# Reading a Helical Binder Against Shikimate Kinase, One Swap at a Time

The target here is shikimate kinase from a Verrucomicrobiota bacterium, possibly a single domain of it. The enzyme uses ATP to phosphorylate shikimate on the route to the aromatic amino acids.

Target sequence: MRKPGHLWLLGLSGSGKSTLGPILARQLNLPFYDTDEIITQKAQRPIPEIFAIEGEAGFRKRETEAICEMEKQKPAVVACGGGAVLEADNRRVMQRNGTRIYLRVPLKVLEDRLRHKADRPLLTQGPLPTTLAEQLAKREIWYQESEIQLDIGPDSPERAAQRIFDKLNAES

The binder is a small helical protein of 81 residues.

Starting design: EAAFDLEFLSGEGADARDIRAFFRAAAEVLRERLRRGEITREEAEELFRERFRFYADYRLDKDLFIDYDEERVVERLERAL

Predicted complex (target, then binder):
């Protein structure tokens, strides 16, 4: 029997939250939400403008508001921004209202993906490995509080979602 | 439309559009605060650097790396202010 509440998808970018989320939601017959889309809709402006006008503090406040609003919604699959776990209020909502699913991708795999996506490889060799490592170092302790942790490999998104689905049923 | 010259940015399409939206919004906000006397030019530059670094960090977290030269970016901002 699945724990009541949301399924919170967590992890660094490149972990597949926005790709796996809709697939998992379909398999579970649940709605799918992305907190960045909620933020954009409520602010009536794109994410770049929110950062430009309000800075990080403004973005993080809106992120917390989006997560808190999810407590009013029926159970869903929710993709969260990678930094959402840094705020304690967000962690409390996730902990009391559902199950957290940490999608873990090895740092080197993430670095390789980012280097190969650039049309021009400028600065991809410079601060990138340090920046990702710094992000993970701040966040990993909170990601590890997740009830379900899945190492994402070369699997197709459909296979990765099936592995999550199987873990959810095994944990019931 | 006050054009903000961003031709130094690499890339095309959606990524470039989002980065230009950041610069345009930042320049507008900072220019207004300068006009009101709320901040100095030096404070505007520091605030821009801070916000751009957090935005670049956000884009890296979203798998959308920004290729930039911070000094060139600030130089372009100064001309918009």
């Amino acid at each position: 029997m699945r724990k009541p509440g949301h399924l919170w998808l967590l992890g660094l970018s490149g972990s597949g939250k926005s790709t796996l989320g809709p697939i998992l939601a379909r398999q579970l017959n649940l709605p799918f939400y992305d907190t960045d889309e909620i933020i954009t809709q409520k602010a009536q402006r794109p994410i770049p403008e929110i950062f430009a006008i309000e800075g990080e503090a403004g973005f993080r406040k809106r992120e917390t508001e989006a997560i808190c609003e999810m407590e009013k919604q029926k159970p869903a699959v929710v993709a969260c921004g990678g930094g959402a776990v840094l705020e304690a209020d967000n962690r409390r909502v996730m902990q009391r209202n559902g199950t957290r699913i940490y999608l873990r991708v090895p740092l080197k795999v993430l670095e390789d993906r980012l280097r190969h996506k650039a049309d021009r490889p400028l600065l991809t060799q410079g601060p990138l490995p340090t920046t990702l490592a710094e992000q993970l170092a701040k966040r990993e302790i909170w990601y590890q509080e997740s009830e379900i942790q899945l190492d994402i490999g070369p699997d197709s998104p459909e296979r990765a979602a099936q592995r999550i689905f199987d873990k959810l049923n095994a944990e019931s | 439309e006050a054009a903000f010259d961003l031709e130094f940015l690499s890339g095309e399409g959606a990524d470039a559009r989002d980065i230009r939206a950041f610069f345009r919004a930042a320049a507008e906000v900072l220019r207004e605060r300068l006009r009101r006397g709320e901040i100095t030019r030096e404070e505007a530059e520091e605030l821009f650097r801070e916000r751009f670094r957090f935005y670049a960090d956000y884009r890296l977290d979203k798998d959308l790396f920004i290729d930039y030269d911070e000094e060139r970016v600030v130089e372009r901002l100064e001309r918009a202010l």

Structures and binding effects alike are computed, taken from a structure prediction model's scoring of the interface rather than from any measurement.

In the starting model, two binder helices do most of the touching. On helix 2, Asp18, Phe22, Ala25 and Val29 line up along the target's Pro48, Glu49, Phe51, Ala52 and Ile53. On helix 3, Arg51 hydrogen-bonds to the target's backbone at Ala52 and Ile53, Phe54 and Tyr55 pack nearby, and Tyr58 reaches the target's Asp36. Further along, Leu60 sits among the target's Leu114, Leu128, Thr131 and Leu132, while Asp61 and Asp63 pair with the target's Arg139 and Lys117. Each round below changes the best design so far, which I'll call the template.

## Helices 2 and 3 beside the target's Ala52

Suppose someone swapped in lysine in place of Arg51. Would that be an upgrade for binding? No, a predicted downgrade, so the template stays as it was. Arg51 is on the binder's helix 3, where its side chain hydrogen-bonds to the target's backbone at Ala52 and Ile53 and packs against Gly55. Lysine keeps both hydrogen bonds but trades the Gly55 contact for one with Ala52, and the binder's Ala26 also gains contact with Ala52. The contacts look nearly as good on paper, so they don't really explain the drop.

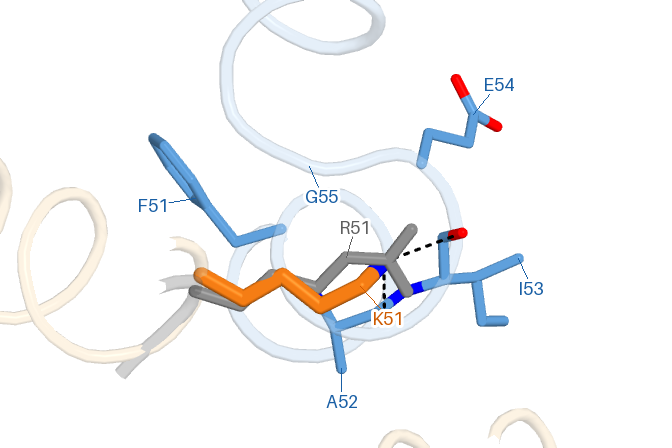
Lysine (orange) in place of the binder's Arg51 (gray), with the target's Phe51, Ala52, Ile53, Glu54 and Gly55 in blue. The close-ups each come from a single predicted structure, whose polar contacts are dashed; a bond that most other predictions lack is treated as absent in the text.

What happens to binding if we go with lysine in place of Arg33? It improves, according to the model, and the swap joins the template. This one is a puzzle: position 33, on helix 2, has no steady contact with the target either before or after. Both side chains are positively charged, so the overall charge is unchanged too. Nothing at the interface accounts for the gain.

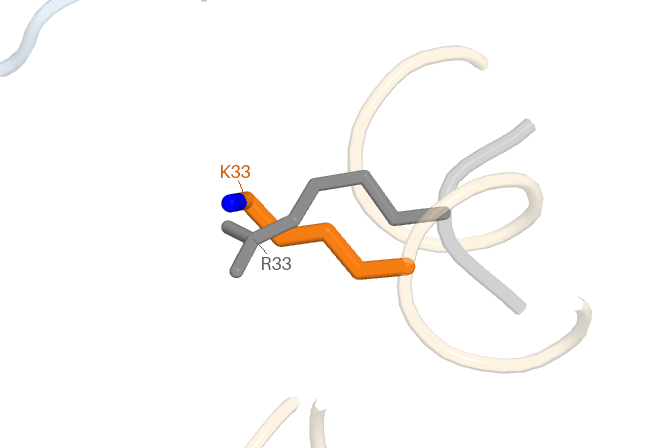
Lysine in place of the binder's Arg33, with no target residue close enough to draw.

What happens to binding in the variant with glutamate in place of Ala21? It likely goes down, and the template is kept. Ala21, on helix 2, only grazes the target's Pro48 and Glu49. Glutamate packs against both more firmly, and elsewhere the binder's Asp61 gains a hydrogen bond to the backbone of Gly83. But Ala25 loses its contact with Ile53, and the new side chain sets a negative charge close to Glu49, which is also negative. That repulsion is a likely reason for the loss.

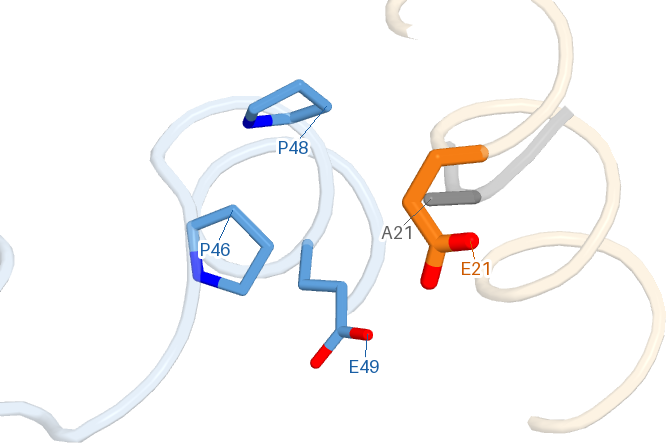
Glutamate in place of the binder's Ala21, near the target's Pro46, Pro48 and Glu49.

Verdict on tryptophan in place of Ala26? Detrimental, and by a large margin in the prediction; the template doesn't move. Ala26 lies on helix 2 and makes only light contact with the target's Ala52. With tryptophan there, the model can't settle on a placement it trusts, so there are no new contacts worth reading. The probable trouble is size, since tryptophan is the bulkiest side chain and alanine one of the smallest.

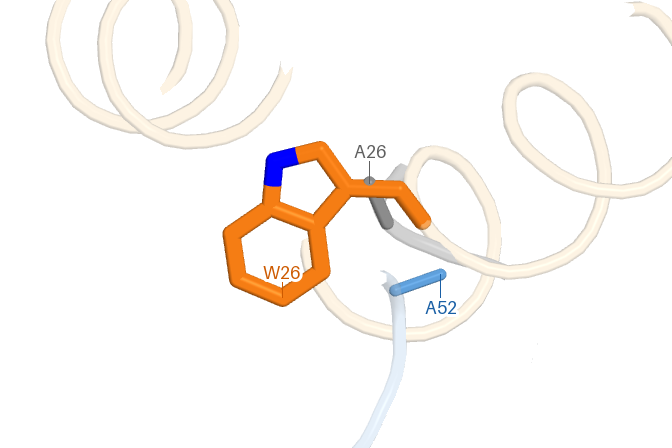
Tryptophan in place of the binder's Ala26, near the target's Ala52.

## The loop after helix 3, and helix 3 itself

Working down the panel, does glutamate in place of Asp67 make the binder stick better to the target? No, predicted binding stays roughly where it was, and the template carries on without it. Asp67 sits in the loop after helix 3, packed against the target's Leu123. Glutamate keeps that contact and adds Ala118 and Leu122. The two side chains carry the same charge and differ by one carbon in length, which may be why the change counts for so little.

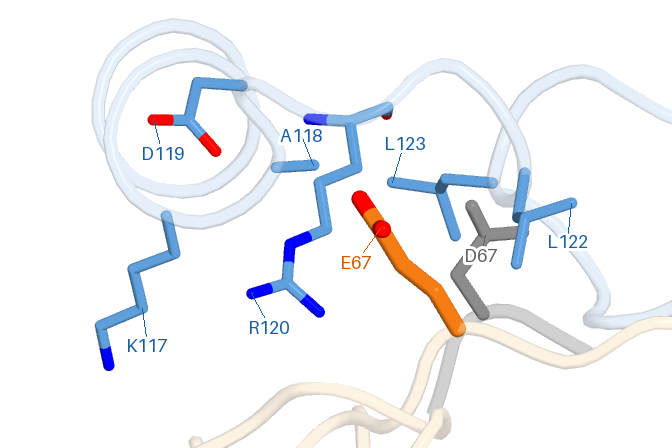
Glutamate in place of the binder's Asp67, near the target's Leu122, Leu123 and Ala118.

Does phenylalanine in place of Tyr58 disrupt the binder's association with the target? Yes, the model expects association to suffer, and the tyrosine stays. Tyr58, on helix 3, packs against the target's Asp36, Ile47, Phe51 and Phe59, and hydrogen-bonds to Asp36. Phenylalanine holds on to all the packing and loses only the hydrogen bond. This is about as clean a comparison as a single swap can give: the tyrosine's hydroxyl group appears to matter here.

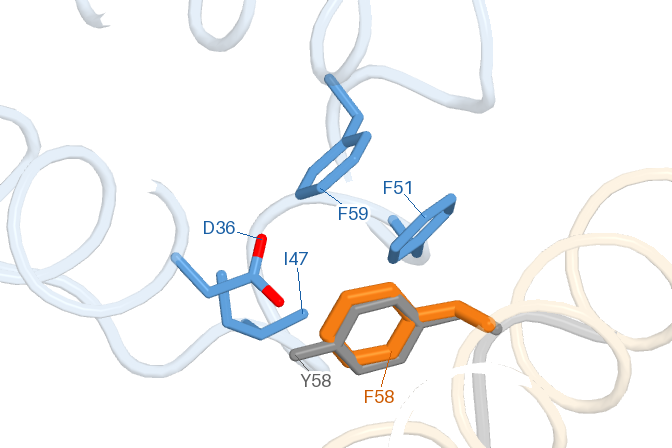
Phenylalanine in place of the binder's Tyr58, near the target's Asp36, Ile47, Phe51 and Phe59.

Suppose someone swapped in alanine in place of Phe54. Would that be an upgrade for binding? Yes, a predicted upgrade, and it becomes part of the template. Phe54, on helix 3, packs against the target's Phe51 and Glu56, and the much smaller alanine still touches both. Elsewhere, Asp63 loses its backbone hydrogen bond to Ser13. One contact gone and none gained doesn't explain an improvement, so the useful observation is simply that a large aromatic isn't required here.

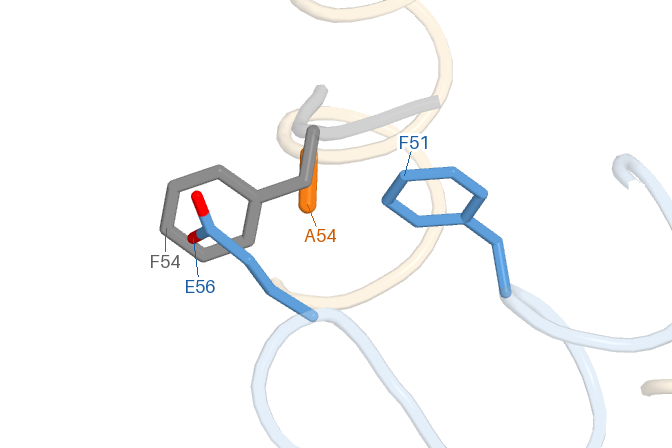
Alanine in place of the binder's Phe54, near the target's Phe51 and Glu56.

## Helix 2 against Glu49 and Ile53

What happens to binding if we go with leucine in place of Ala25? Binding gets weaker in the prediction, and the template holds. Ala25 sits on helix 2, against the target's Glu49 and Ile53. Leucine keeps Glu49 but swaps Ile53 for Ala52. There are gains further away: the binder's Asp57 packs on Gln135 and forms a salt bridge with Arg139, and Asp63 forms one with Lys117. They don't rescue the design. Leucine is larger than alanine, and there may be little room to spare.

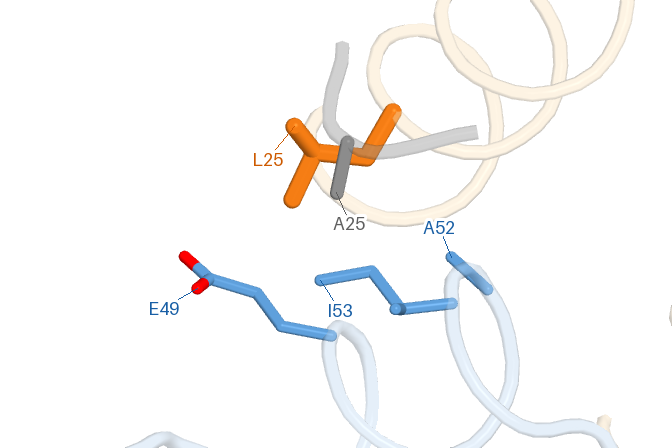
Leucine in place of the binder's Ala25, near the target's Glu49, Ala52 and Ile53.

What happens to binding in the variant with glutamate in place of Ala25? It likely goes down, leaving the template unchanged. Glutamate keeps both of alanine's contacts, Glu49 and Ile53, and adds Ala52, while Asp63 regains its backbone hydrogen bond to Ser13. More contact, then, but a worse prediction. The new negative charge sits close to Glu49, yet uncharged leucine fell short here as well, so the shared feature, a side chain larger than alanine, is the safer explanation.

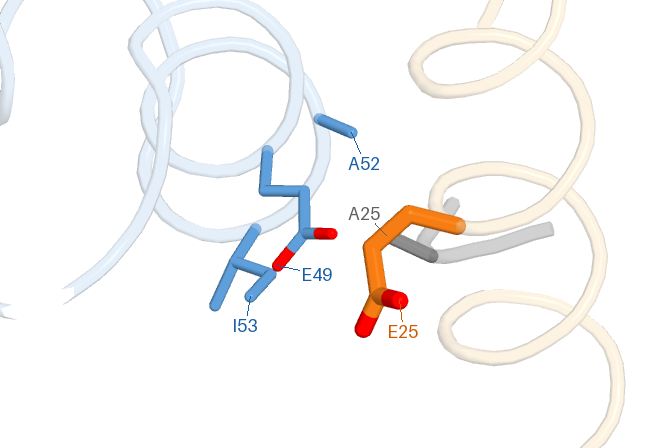
Glutamate in place of the binder's Ala25, near the target's Glu49, Ala52 and Ile53.

## From Phe51 to the loop near Ser13, Lys117 and Arg120

Verdict on a triple swap: phenylalanine in place of Tyr55, glycine in place of Asp63 and glutamate in place of Leu64? Beneficial, by the model's reckoning, and all three enter the template. On helix 3, position 55 packs against the target's Pro48 and Phe51 with either aromatic ring. In the loop, Asp63 was only grazing its neighbors, whereas Gly63 makes backbone hydrogen bonds to Ser13 and Lys117. Leu64 had no steady contact; Glu64 lightly touches Leu114 and Arg120. The glycine's new hydrogen bonds are the most visible change, but the three swaps arrived together and can't be credited separately.

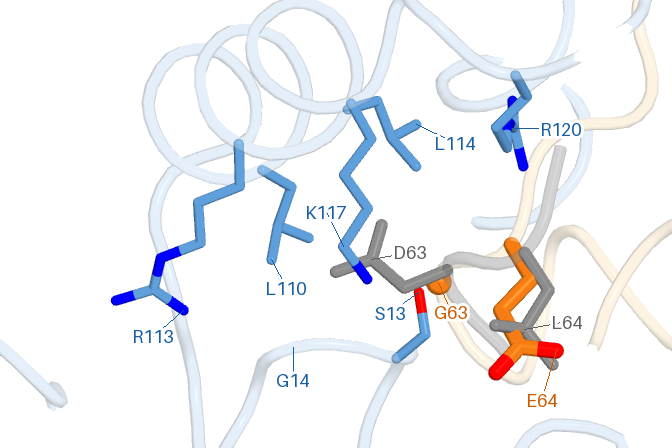
Glycine in place of the binder's Asp63 and glutamate in place of Leu64, near the target's Ser13, Leu114, Lys117 and Arg120.

Continuing through the panel, does the combination of glycine in place of Tyr58, alanine in place of Ile66 and alanine in place of Asp67 make the binder stick better to the target? No, it makes predicted binding much worse, and the template stands. Gly58 loses the hydrogen bond to Asp36 and all the packing around it, keeping only a backbone hydrogen bond to Ser13. In the loop, Ile66 gives up a light touch on Leu122. Asp67 had packed on Leu122, Thr124 and Gln125, with hydrogen bonds to the backbone of Leu123 and Gln125; Ala67 has none of this. The whole pose shifts, and Leu60 loses Leu114, Thr131 and Leu132. Arg59 does pick up Asp36 and Ile47, but that is poor compensation. Losing so many side-chain contacts at once probably explains the fall, though not which swap did most of the damage.

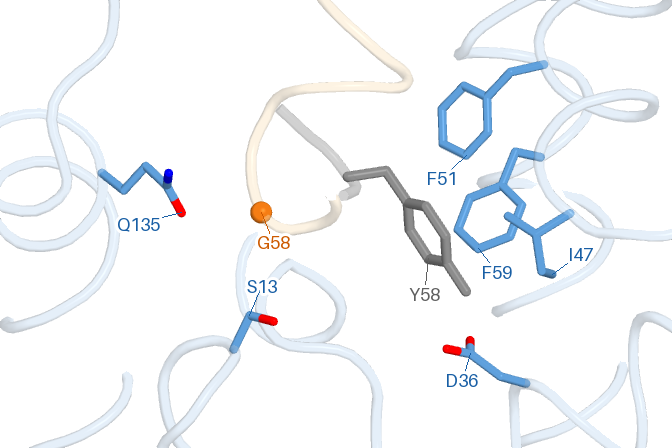
Glycine in place of the binder's Tyr58, near the target's Asp36, Ile47, Phe51 and Phe59.

Does a trio of tyrosine in place of Glu64, phenylalanine in place of Asp69 and glutamate in place of Arg72 disrupt the binder's association with the target? Yes, badly, the model suggests, and none of it is carried forward. Tyr64 packs on the target's Arg120, where Glu64 only brushed it. At position 69, also in the loop, aspartate had packed on Leu123, but phenylalanine merely grazes Arg120 and Leu122. Arg72, on helix 4, lightly touched Leu123, and its replacement touches nothing steadily. Phe65 gains Leu123. These modest changes don't account for so large a drop, nor do they single out a culprit.

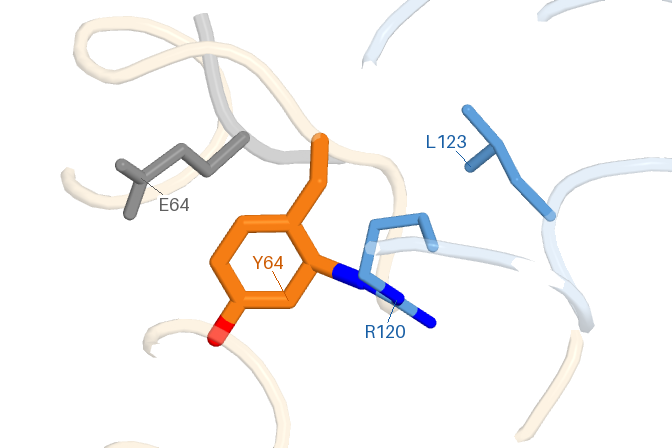
Tyrosine in place of the binder's Glu64, near the target's Arg120 and Leu123.

## Helix 1 and back to Arg51

Suppose someone swapped in isoleucine in place of Leu9. Would that be an upgrade for binding? No, more of a wash in the prediction, and the template keeps its leucine. Position 9 is on helix 1 and has no steady contact with the target in either version. The binder's Asp61 gains a hydrogen bond to the backbone of Gly83, with no visible benefit. Leucine and isoleucine are equally greasy and the same size, so a quiet result is unsurprising.

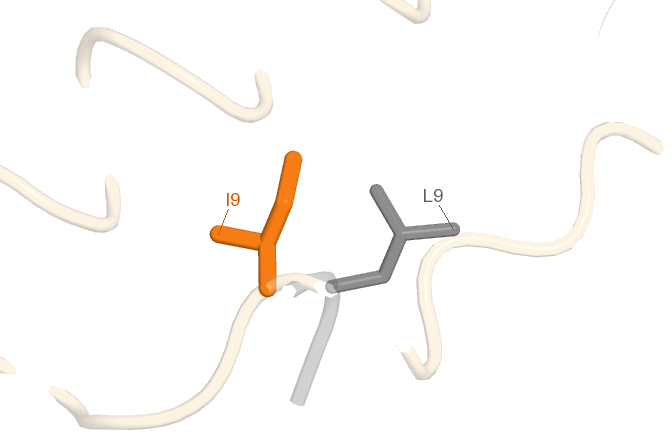
Isoleucine in place of the binder's Leu9, with no target residue close enough to draw.

What happens to binding if we go with histidine in place of Arg51? Nothing really; it's predicted to be roughly unchanged, so the arginine remains. Histidine's side chain also hydrogen-bonds to the target's backbone, now at Phe51 and Ala52 instead of Ala52 and Ile53, and it packs on Glu54 and Gly55 instead of Ala52 and Gly55. One set of polar contacts replaces another. Lysine kept its hydrogen bonds too and still did worse, so hydrogen bonding alone can't be the full story here.

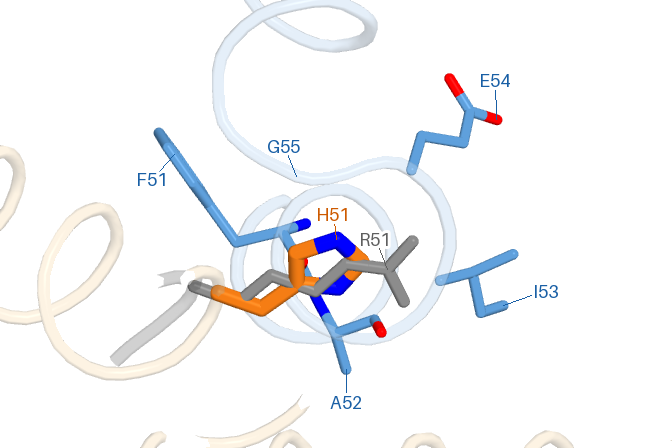
Histidine in place of the binder's Arg51, near the target's Phe51, Ala52, Ile53, Glu54 and Gly55.

What happens to binding in the variant with methionine in place of Phe4, proline in place of Ala26 and lysine in place of Glu64? It likely goes down, and a long way, so the template is untouched. On helix 1, Phe4 packs on the target's Leu123, while Met4 moves to Pro121. Pro26 packs on Ala52, which alanine only grazed. Lys64 touches Leu114 and Asp119 lightly, in place of Leu114 and Arg120. Asp67 gains Pro121, but Val29 loses Ile53. Proline is a poor fit within a helix, which makes it a natural suspect, though the three swaps can't be separated.

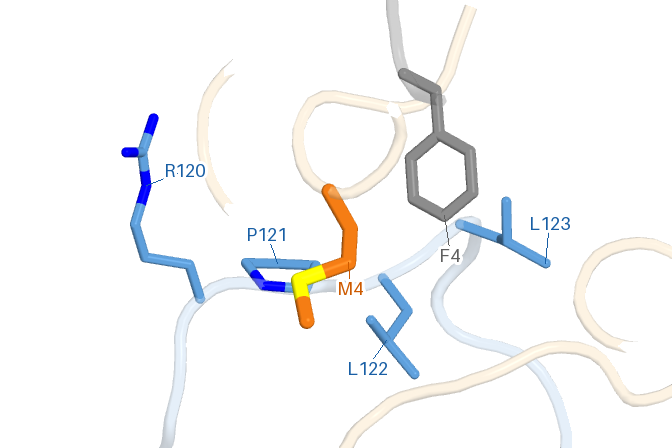
Methionine in place of the binder's Phe4, near the target's Pro121, Leu122, Leu123 and Arg120.

## Asp61, the loop and the Pro48–Phe51 face

Verdict on glycine in place of Asp61? Neutral, as far as the model can tell, and the template keeps the aspartate. That is surprising given what goes missing. Asp61, on helix 3, forms a salt bridge with the target's Arg139, and its side chain hydrogen-bonds to the backbone of Gly82 and packs there. Glycine retains only the backbone-to-backbone hydrogen bond with Ser13. The contacts don't explain why such a loss costs so little.

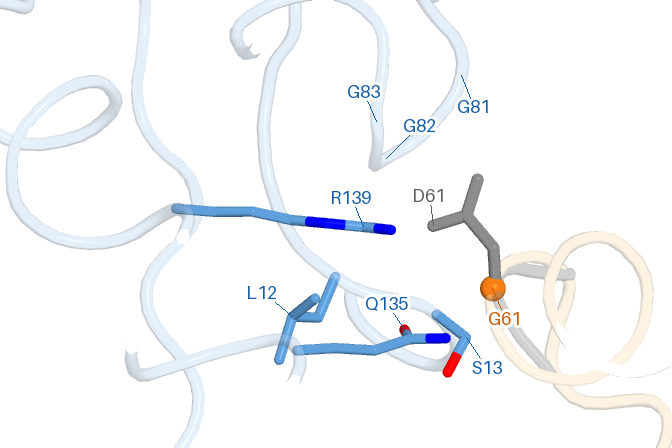
Glycine in place of the binder's Asp61, near the target's Ser13, Gly82 and Arg139.

Next on the panel, does combining histidine in place of Ala25, glutamate in place of Asp67 and asparagine in place of Asp69 make the binder stick better to the target? No, it makes predicted binding worse, and the template stays put. His25 keeps Glu49 but loses Ile53. Glu67 packs only on Leu123, giving up Asp67's hydrogen bonds and its other neighbors. Asn69 leaves Leu123 to graze Thr124, Gln125 and Gly126. Contacts also vanish elsewhere: Phe22 with Pro48, Arg51 with Ala52, and Leu60 with Leu114. Histidine is another side chain larger than alanine at position 25, which fits the earlier pattern, but the loop swaps may share the blame.

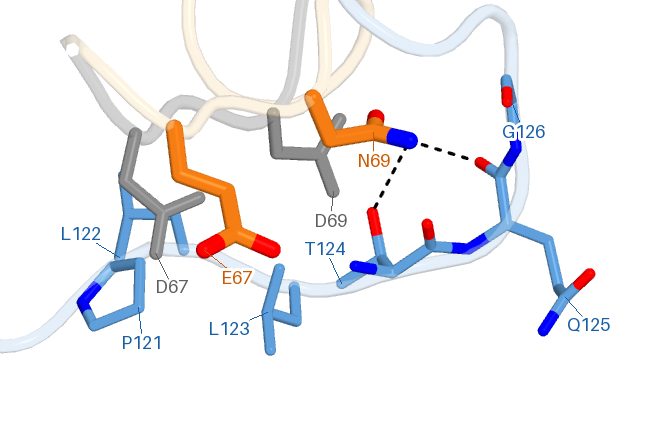
Glutamate in place of the binder's Asp67 and asparagine in place of Asp69, near the target's Leu122, Leu123, Thr124 and Gln125.

Does the set of valine in place of Arg24, methionine in place of Arg51 and leucine in place of Phe55 disrupt the binder's association with the target? Yes, severely, in the model's view, and the template survives intact. Position 24, on helix 2, has no steady target contact either way. Met51 packs on Ala52 but loses both hydrogen bonds to the target's backbone, along with Gly55. Leu55 still reaches Pro48 and Phe51, though without an aromatic ring. Methionine's inability to replace those hydrogen bonds is a plausible contributor, but the round doesn't isolate it.

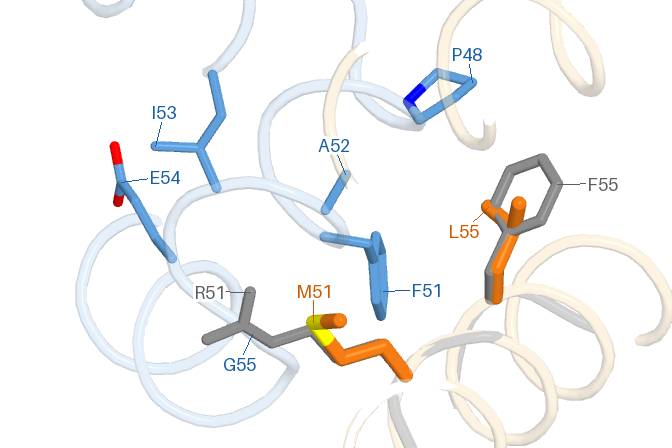
Methionine in place of the binder's Arg51 and leucine in place of Phe55, near the target's Pro48, Phe51, Ala52 and Ile53.

## The design that comes out on top

The best design overall is the template as it stood after the triple swap at positions 55, 63 and 64. It carries Lys33, Ala54, Phe55, Gly63 and Glu64, is predicted to bind far better than the starting design, and has a confidently modelled interface.

Final design: EAAFDLEFLSGEGADARDIRAFFRAAAEVLREKLRRGEITREEAEELFRERFRAFADYRLDKGEFIDYDEERVVERLERAL

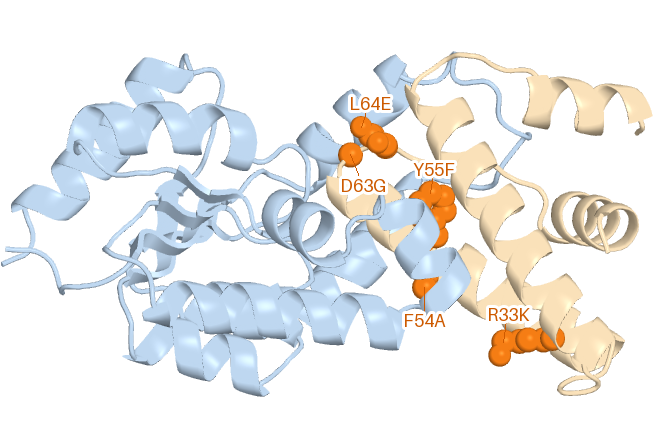
The whole final complex, with the target in pale blue, the binder in pale orange and the side chains that differ from the start as orange spheres.

## What this target wants from a binder

The predictions favor a tyrosine at position 58, where an aromatic ring packs among Ile47, Phe51 and Phe59 and a hydroxyl group serves Asp36. Phenylalanine alone falls short.

Along helix 2, they favor small side chains. Position 25 does best with alanine: leucine and glutamate both lose ground, as does histidine in company. Position 26 rejects tryptophan, and proline fares badly there in a combination. Added negative charge near the target's Glu49 is best avoided, as position 21 suggests.

At position 51, arginine and histidine come out level, lysine lower, and methionine appears only in a failing set. A polar side chain that reaches the target's backbone looks sensible, but isn't a guarantee. Position 54 prefers alanine to phenylalanine. Phenylalanine at 55, glycine at 63 and glutamate at 64 are favored as a group, with their separate shares unknown.

In the loop, Asp67 and Asp69 hold the Leu122–Gln125 stretch, and the combinations that disturb them do poorly. Glutamate at 67 was neutral alone, in an earlier template. Phe22, Val29, Leu60 and Lys62 also line the modelled interface, but no swap tested them directly.

Finally, contact lists have limits. Asp61 can become glycine at no predicted cost, and Lys33 helps without touching the target at all.